Target, diphosphoinositol-polyphosphate diphosphatase from Protostomia: MVKEKPNSTRIYDEDGYRRRAACLCVRSSDETEILLVTSSRTSDHWVVPGGGVEPNEDSSEAAIREVMEEAGVKGVLGRCLGTFENTERKHRTSVYVLVVTQELDEWEDSKSIGRQRRWVKVEEALELLAEHKPVQCSYVKLLTQSERKVP

Starting minibinder: QSLSQLRRRLRFYEEMIAFYEKMYAKFMEEHANSGGSADPSSVEEMFYLMYQYAEALRRREELIRLIAAQQ

Computed backbone of the complex, before any changes:
Amino acid sequence: MVKEKPNSTRIYDEDGYRRRAACLCVRSSDETEILLVTSSRTSDHWVVPGGGVEPNEDSSEAAIREVMEEAGVKGVLGRCLGTFENTERKHRTSVYVLVVTQELDEWEDSKSIGRQRRWVKVEEALELLAEHKPVQCSYVKLLTQSERKVP
Amino acid sequence: QSLSQLRRRLRFYEEMIAFYEKMYAKFMEEHANSGGSADPSSVEEMFYLMYQYAEALRRREELIRLIAAQQ
């Protein structure tokens, strides 16, 4: 059993919510397929890759780092879809679109905890997330509703 | 933040800088081959790429200074 992430310094908002960042990793600019990863706690559950913001990075940088560490992908970070609250877990997550241009064969989480990744169509992603990650469904819904912009 | 955490982050940015430079070179090669025509999504990707590259360069320099200050 590999350990969870190191007990790093967490960044919190004024109201005590932990700052997180995540990416909807898309296979191409048409944004019809996104990349999910297996949950570290429950390996048969699929989740959007993401994690806590650390010192000396902003949320966009954390999003890039987390997808490289968790999903083994690199690409070009695009628009921010927004910030989403999970009131049960006391998380505030900034979510970005990332267009994947490179998939690594081996990456940190694949080696340390056997984490898997899977491309799915947006409609399937909503089904996979609905039962266990309803806030993450909101990320995916906003992807399909939002208009692409140059910042 | 510990010295080992700062060095881990420095390696991350150095890797991302190399990646962005490679992506930029590939984009410029493809643009030249297409006779200079670019669709809107390619222009948008180039904009985001250059922004992220500049940000990574700035962060690398900041981390170098932070690491030096701890030694």
């Amino acid at each position: 059993m590999v350990k969870e992430k190191p007990n790093s310094t967490r960044i919190y908002d004024e109201d005590g919510y932990r700052r997180r960042a995540a990416c909807l990793c898309v296979r191409s600019s048409d944004e019809t397929e996104i990349l999910l990863v297996t949950s570290s706690r429950t390996s048969d559950h699929w989740v959007v890759p993401g994690g806590g913001v650390e010192p000396n990075e902003d949320s966009s940088e954390a999003a890039i780092r987390e997808v490289m560490e968790e999903a083994g992908v690199k690409g070009v970070l695009g628009r921010c879809l927004g910030t989403f609250e999970n009131t049960e877990r006391k998380h505030r997550t900034s979510v970005y679109v990332l267009v994947v241009t490179q998939e690594l064969d081996e990456w940190e989480d694949s080696k340390s905890i056997g984490r898997q990744r899977r491309w799915v169509k947006v409609e399937e992603a909503l089904e996979l997330l609905a039962e266990h990650k309803p806030v993450q469904c909101s990320y995916v819904k906003l992807l399909t509703q939002s208009e692409r912009k140059v910042p | 933040q510990s010295l080992s955490q700062l060095r881990r982050r420095l390696r991350f940015y150095e890797e991302m800088i190399a990646f962005y430079e490679k992506m930029y070179a590939k984009f410029m090669e493809e643009h030249a081959n297409s006779g200079g025509s670019a669709d809107p999504s390619s222009v948008e990707e180039m904009f985001y790429l250059m922004y992220q590259y500049a940000e990574a360069l700035r962060r690398r320099e900041e981390l170098i200074r932070l690491i030096a200050a701890q030694q």

All structures and changes in binding described here were computed, and none was measured.

## Round 1

Together, p.Phe19Tyr and p.Glu44Val gave a large predicted loss against the starting design. In the binder's first helix, Tyr19 kept the packing on target Lys74 and Gly75 and hydrogen-bonded to Thr101, but left Gln102. In the second helix, uncharged Val44 could not keep the salt bridge to target Arg148, a plausible cost.

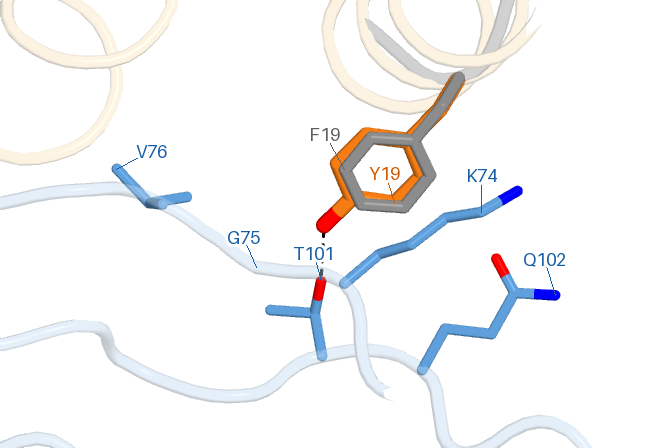
Edit p.Phe19Tyr near target Lys74, Gly75, Thr101 and Gln102, with the old side chain gray, the new one orange and target residues blue. In every panel, a dashed line is a polar contact in that particular model; the discussion ignores those that don't recur across predictions.

## Round 2

With p.Arg9Leu and p.Met23Tyr, the binder was predicted to bind much worse. Arg9 had formed a salt bridge with target Glu57 and a hydrogen bond to the Pro55 backbone, whereas leucine only grazed that polar loop. This may have outweighed Tyr23 adding target Val76 to its Thr101 contact.

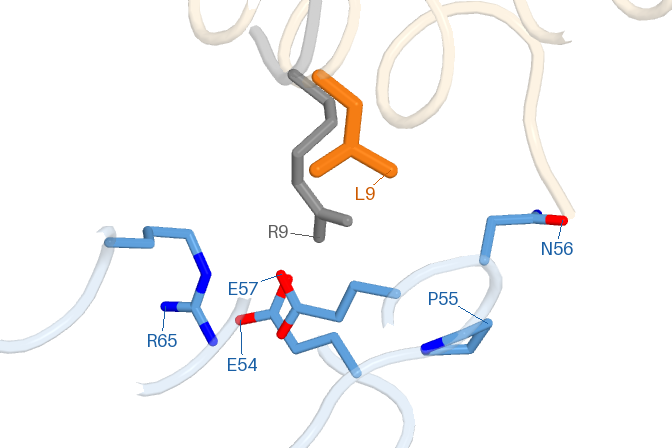
Edit p.Arg9Leu beside target Pro55, Asn56 and Glu57.

## Round 3

The pair p.Phe19Tyr and p.Glu44Asp was expected to reduce affinity sharply, and no reliable binding arrangement emerged. Aspartate kept the charge but may have been too short to reach target Arg148. Tyr19, shared with round 1, could equally have been responsible.

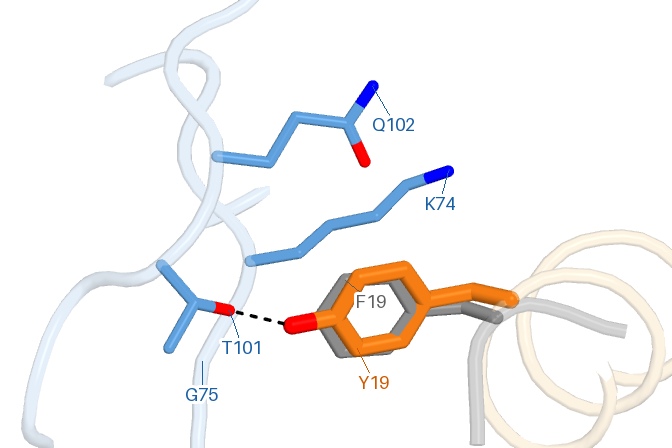
Edit p.Phe19Tyr with target Lys74, Gly75, Thr101 and Gln102.

## Round 4

A large predicted loss followed p.Phe12Tyr and p.Arg59His, leaving the binder's placement uncertain. Phe12 had rested on Ile64, Arg65 and Met68 of a target helix, where a hydroxyl might be hard to accommodate. Shorter, mostly neutral histidine was also unlikely to preserve Arg59's salt bridge to target Glu61.

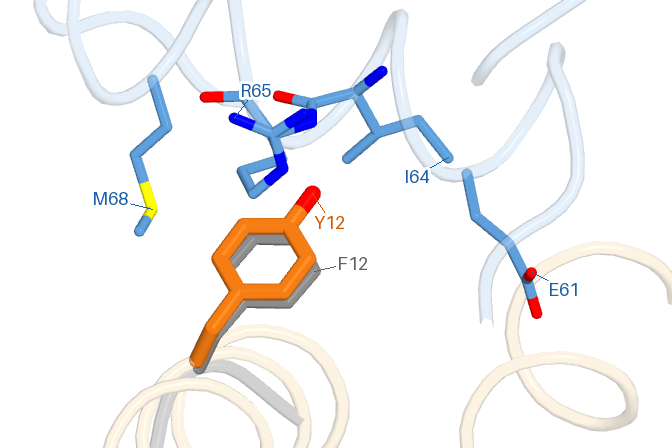
Edit p.Phe12Tyr, overlaid on the earlier pose, near target Ile64, Arg65 and Met68.

## Round 5

The variant carrying p.Ser41Tyr and p.Gln52Asp was predicted to bind far worse and could not be placed dependably. Ser41 had only brushed target Arg148, while Gln52 had hydrogen-bonded to the backbone of Leu77 in a target strand. Aspartate lacks the amide's donor group, which may have mattered, as may tyrosine's bulk.

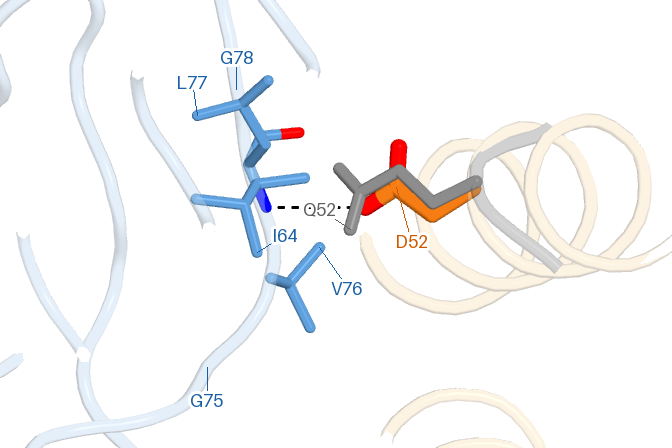
Edit p.Gln52Asp beside target Val76, Leu77 and Gly78.

## Round 6

Combining p.Gln5Tyr and p.Gln52Asn was expected to enhance affinity, and both were carried into the running best. Gln5 had scarcely reached target Ser8, but Tyr5 hydrogen-bonded to target Glu54. Asn52 retained the packing and backbone bond at target Leu77, suggesting that a shorter amide sufficed. The gain came despite lost hydrogen bonds from binder Gln1 and Tyr48.

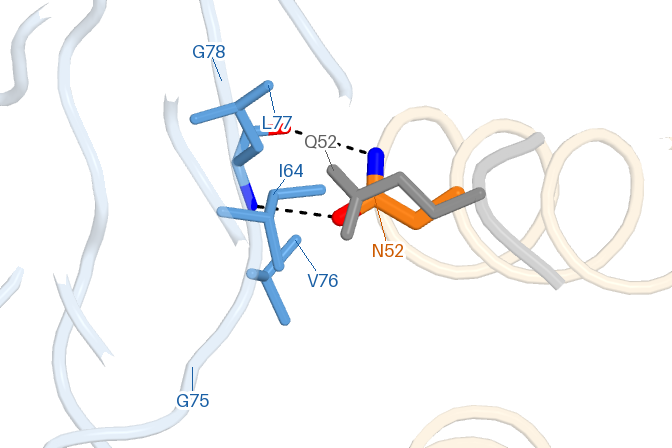
Edit p.Gln52Asn beside target Val76, Leu77 and Gly78.

## Round 7

On its own, p.Leu49Val produced a predicted loss. Val49 packed on target Val76, which leucine had hardly met, and so did binder Tyr48, but Asn52 stopped packing on target Leu77. These contacts did not clearly explain the result; valine's poorer fit to a helix may have contributed.

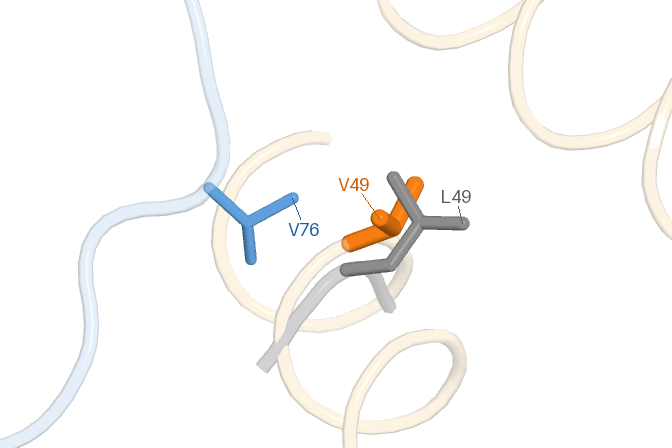
Edit p.Leu49Val next to target Val76.

## Round 8

The edits p.Phe19Trp and p.Pro40Ile were expected to reduce affinity greatly. Trp19 hydrogen-bonded to target Gln102 but gave up Gly75, while binder Glu15 and Met23 lost packing on target Lys74 and Val76, respectively. The larger ring may have displaced its neighbours. Ile40, like proline, only skimmed target Val150, though it could have altered the start of the second helix.

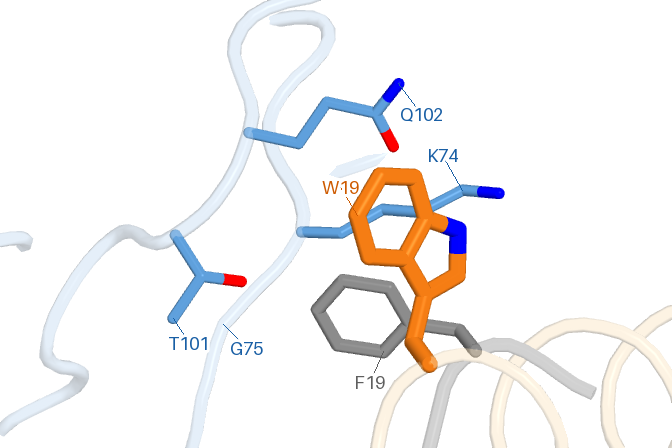
Edit p.Phe19Trp among target Lys74, Gly75, Thr101 and Gln102.

## Round 9

Predicted affinity was essentially unchanged by p.Phe47Tyr, which was not kept. Tyr47 added Val150 to the existing Pro151 contact at the target's tail. Elsewhere, binder Arg9 gained a salt bridge to target Glu61, and binder Glu15 lost packing on Lys74. Either ring seemed acceptable here.

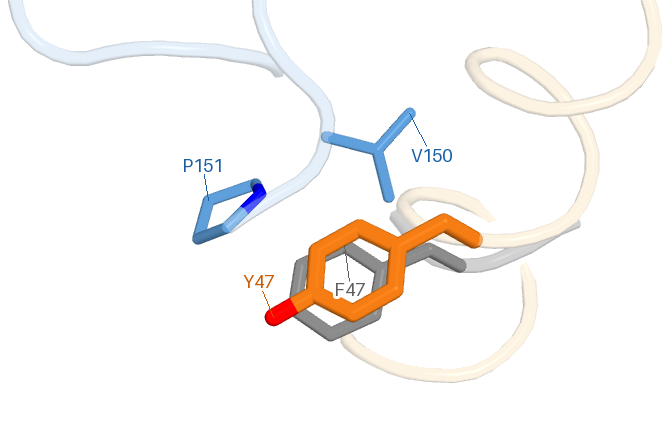
Edit p.Phe47Tyr against target Val150 and Pro151.

## Round 10

After p.Arg8His and p.Met23Trp, the design was predicted to bind worse. Arg8's marginal contact with target Glu69 disappeared, and Trp23 held target Thr101 but lost Val76. Flexible methionine may have fitted better, although losing a positive charge near the target's glutamates was another possible cause.

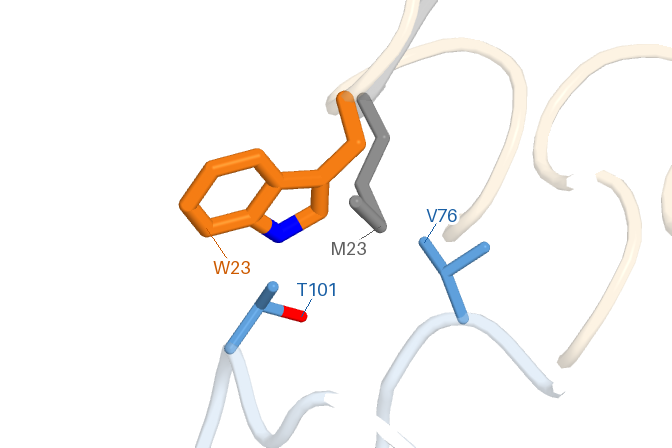
Edit p.Met23Trp near target Val76 and Thr101.

## Round 11

The single edit p.Glu45Phe brought a predicted gain and joined the running best. Glu45, in the second helix, had made no lasting contact, whereas phenylalanine packed on Val76, Val99 and Thr101 of the target's strands. Covering this largely nonpolar patch probably outweighed the loss of contacts between binder Glu15 and target Lys74, and between binder Phe12 and target Ile64.

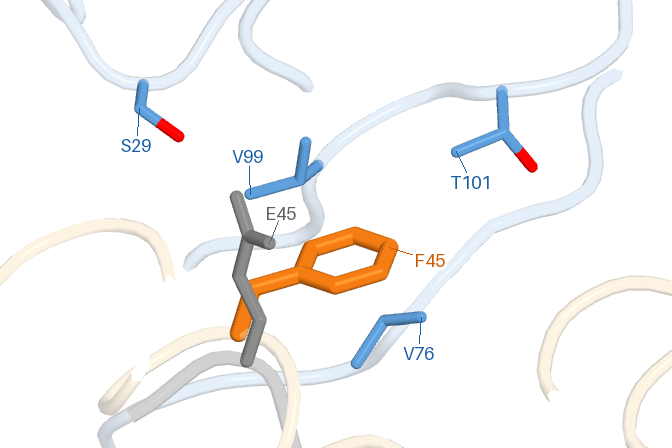
Edit p.Glu45Phe facing target Val76, Val99 and Thr101.

## Round 12

With p.Gln1Met and p.Tyr13Lys, the design was predicted to bind better, so both entered the running best. Binder Met1 extended the packing on target Pro55 to Asn56. Lys13 replaced tyrosine's hydrogen bond to target Glu61 with a salt bridge, a reasonable match for this acidic surface. The contacts that binder Phe12 had lost with Ile64 returned, as did Glu15's salt bridge. Neither edit could be credited alone.

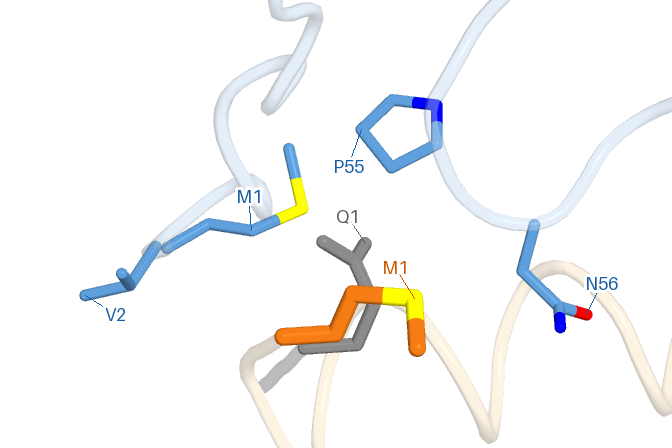
Edit p.Gln1Met near target Pro55 and Asn56.

## Round 13

Introducing p.Arg9Leu and p.Phe12Asp led to a steep predicted loss, with no trustworthy model of the complex. Leucine could not reproduce Arg9's salt bridge to target Glu61 or its backbone bonds to Pro55 and Asn56. Aspartate put a charge where a ring had covered target Ile64 and Met68. Either could have been damaging.

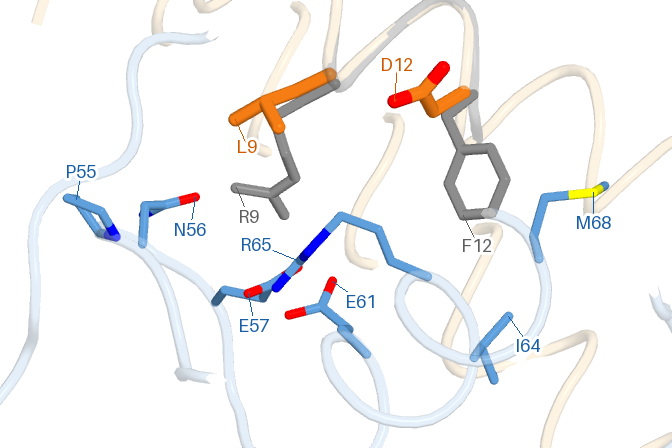
Edits p.Arg9Leu and p.Phe12Asp, overlaid on the earlier pose, near target Glu57, Glu61, Ile64 and Met68.

## Round 14

Neither a clear gain nor a loss was predicted for p.Ser41Leu with p.Phe47Tyr, and the running best stood. Leu41 packed on target Ser29, which serine had barely reached, and Tyr47 again added target Val150. Extra contact at this edge apparently offered little.

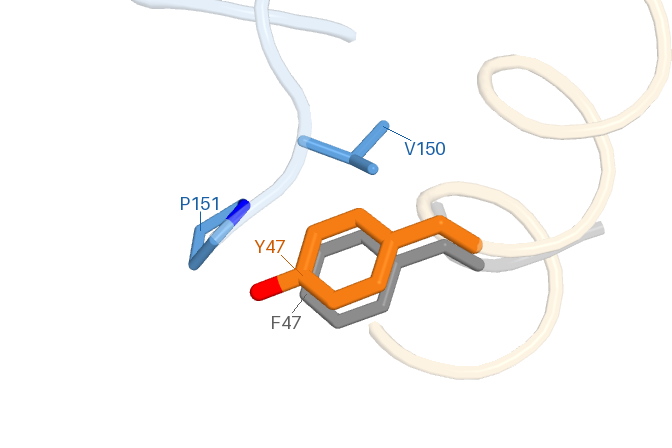
Edit p.Phe47Tyr alongside target Val150 and Pro151.

## Round 15

The edit p.Ala69Arg was expected to leave affinity about the same and was not retained. Near the end of the second helix, neither side chain engaged the target consistently.

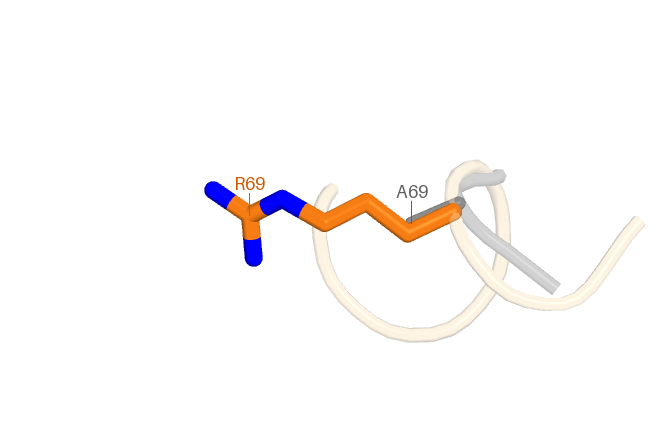
Edit p.Ala69Arg, with no target residue close enough to draw.

## Round 16

Pairing p.Arg9Ala with p.Arg11Tyr resulted in a predicted loss. Alanine shed all of Arg9's contacts, while Tyr11 packed on the target's Met1 where arginine had had no steady partner. Binder Arg8 gained a salt bridge to target Glu54, but Tyr5 lost its bond to the Pro55 backbone and Glu15 its salt bridge. The new contacts seemingly did not compensate.

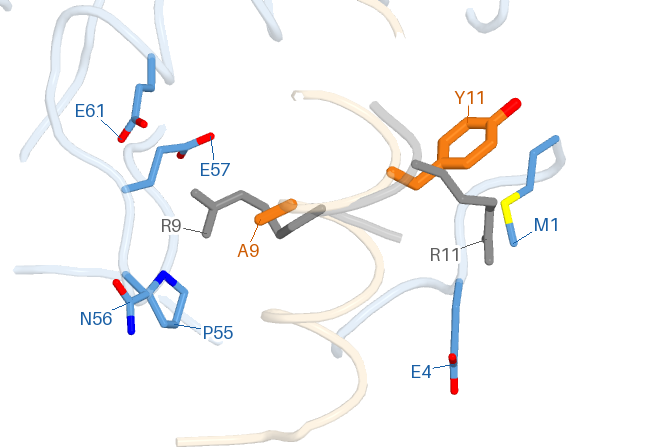
Edits p.Arg9Ala and p.Arg11Tyr near target Met1, Asn56, Glu57 and Glu61.

## The final design

The best design overall came from round 12 and carried p.Gln1Met, p.Gln5Tyr, p.Tyr13Lys, p.Glu45Phe and p.Gln52Asn. It was predicted to bind far better than the start, with a confidently modelled interface.

Final sequence: MSLSYLRRRLRFKEEMIAFYEKMYAKFMEEHANSGGSADPSSVEFMFYLMYNYAEALRRREELIRLIAAQQ

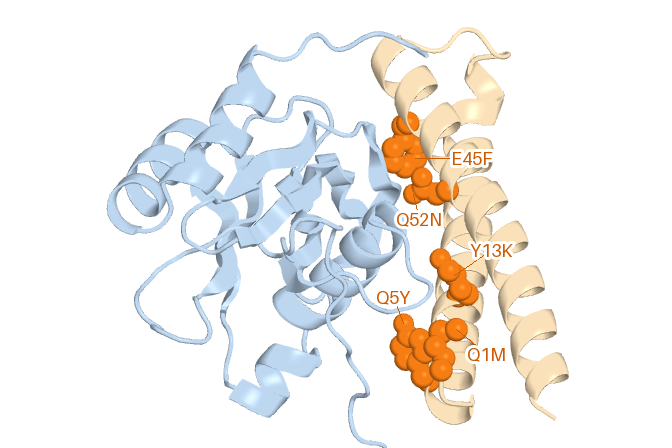
The final complex, with the target pale blue, the binder pale orange and side chains differing from the start as orange spheres.

## What the predictions favored

Around target Glu61 and the loop from Glu54 to Glu57, the predictions favored long, positive side chains: binder Arg9, Lys13 and Arg59, with Met1 and Tyr5 packing alongside. Binder Glu15 and Glu44 supplied negative partners for target Lys74 and Arg148.

Nonpolar packing came from binder Phe12 and Met16 near target Ile64, Phe19 over Gly75, Met23 on Thr101, and Phe47 and Tyr48 at Pro151. The clearest single lesson was to cover target Val76, Val99 and Thr101 with a ring such as binder Phe45. Binder position 52 appeared to need an amide for the Leu77 backbone, and position 49 preferred leucine to valine.

The predictions argued against replacing binder Arg9, Phe12, Glu44 or Arg59, enlarging Phe19 or Met23, or putting an acid at position 52, although all these cautions rested on paired edits. The extra contacts made by binder Leu41 and Tyr47 brought no clear predicted benefit.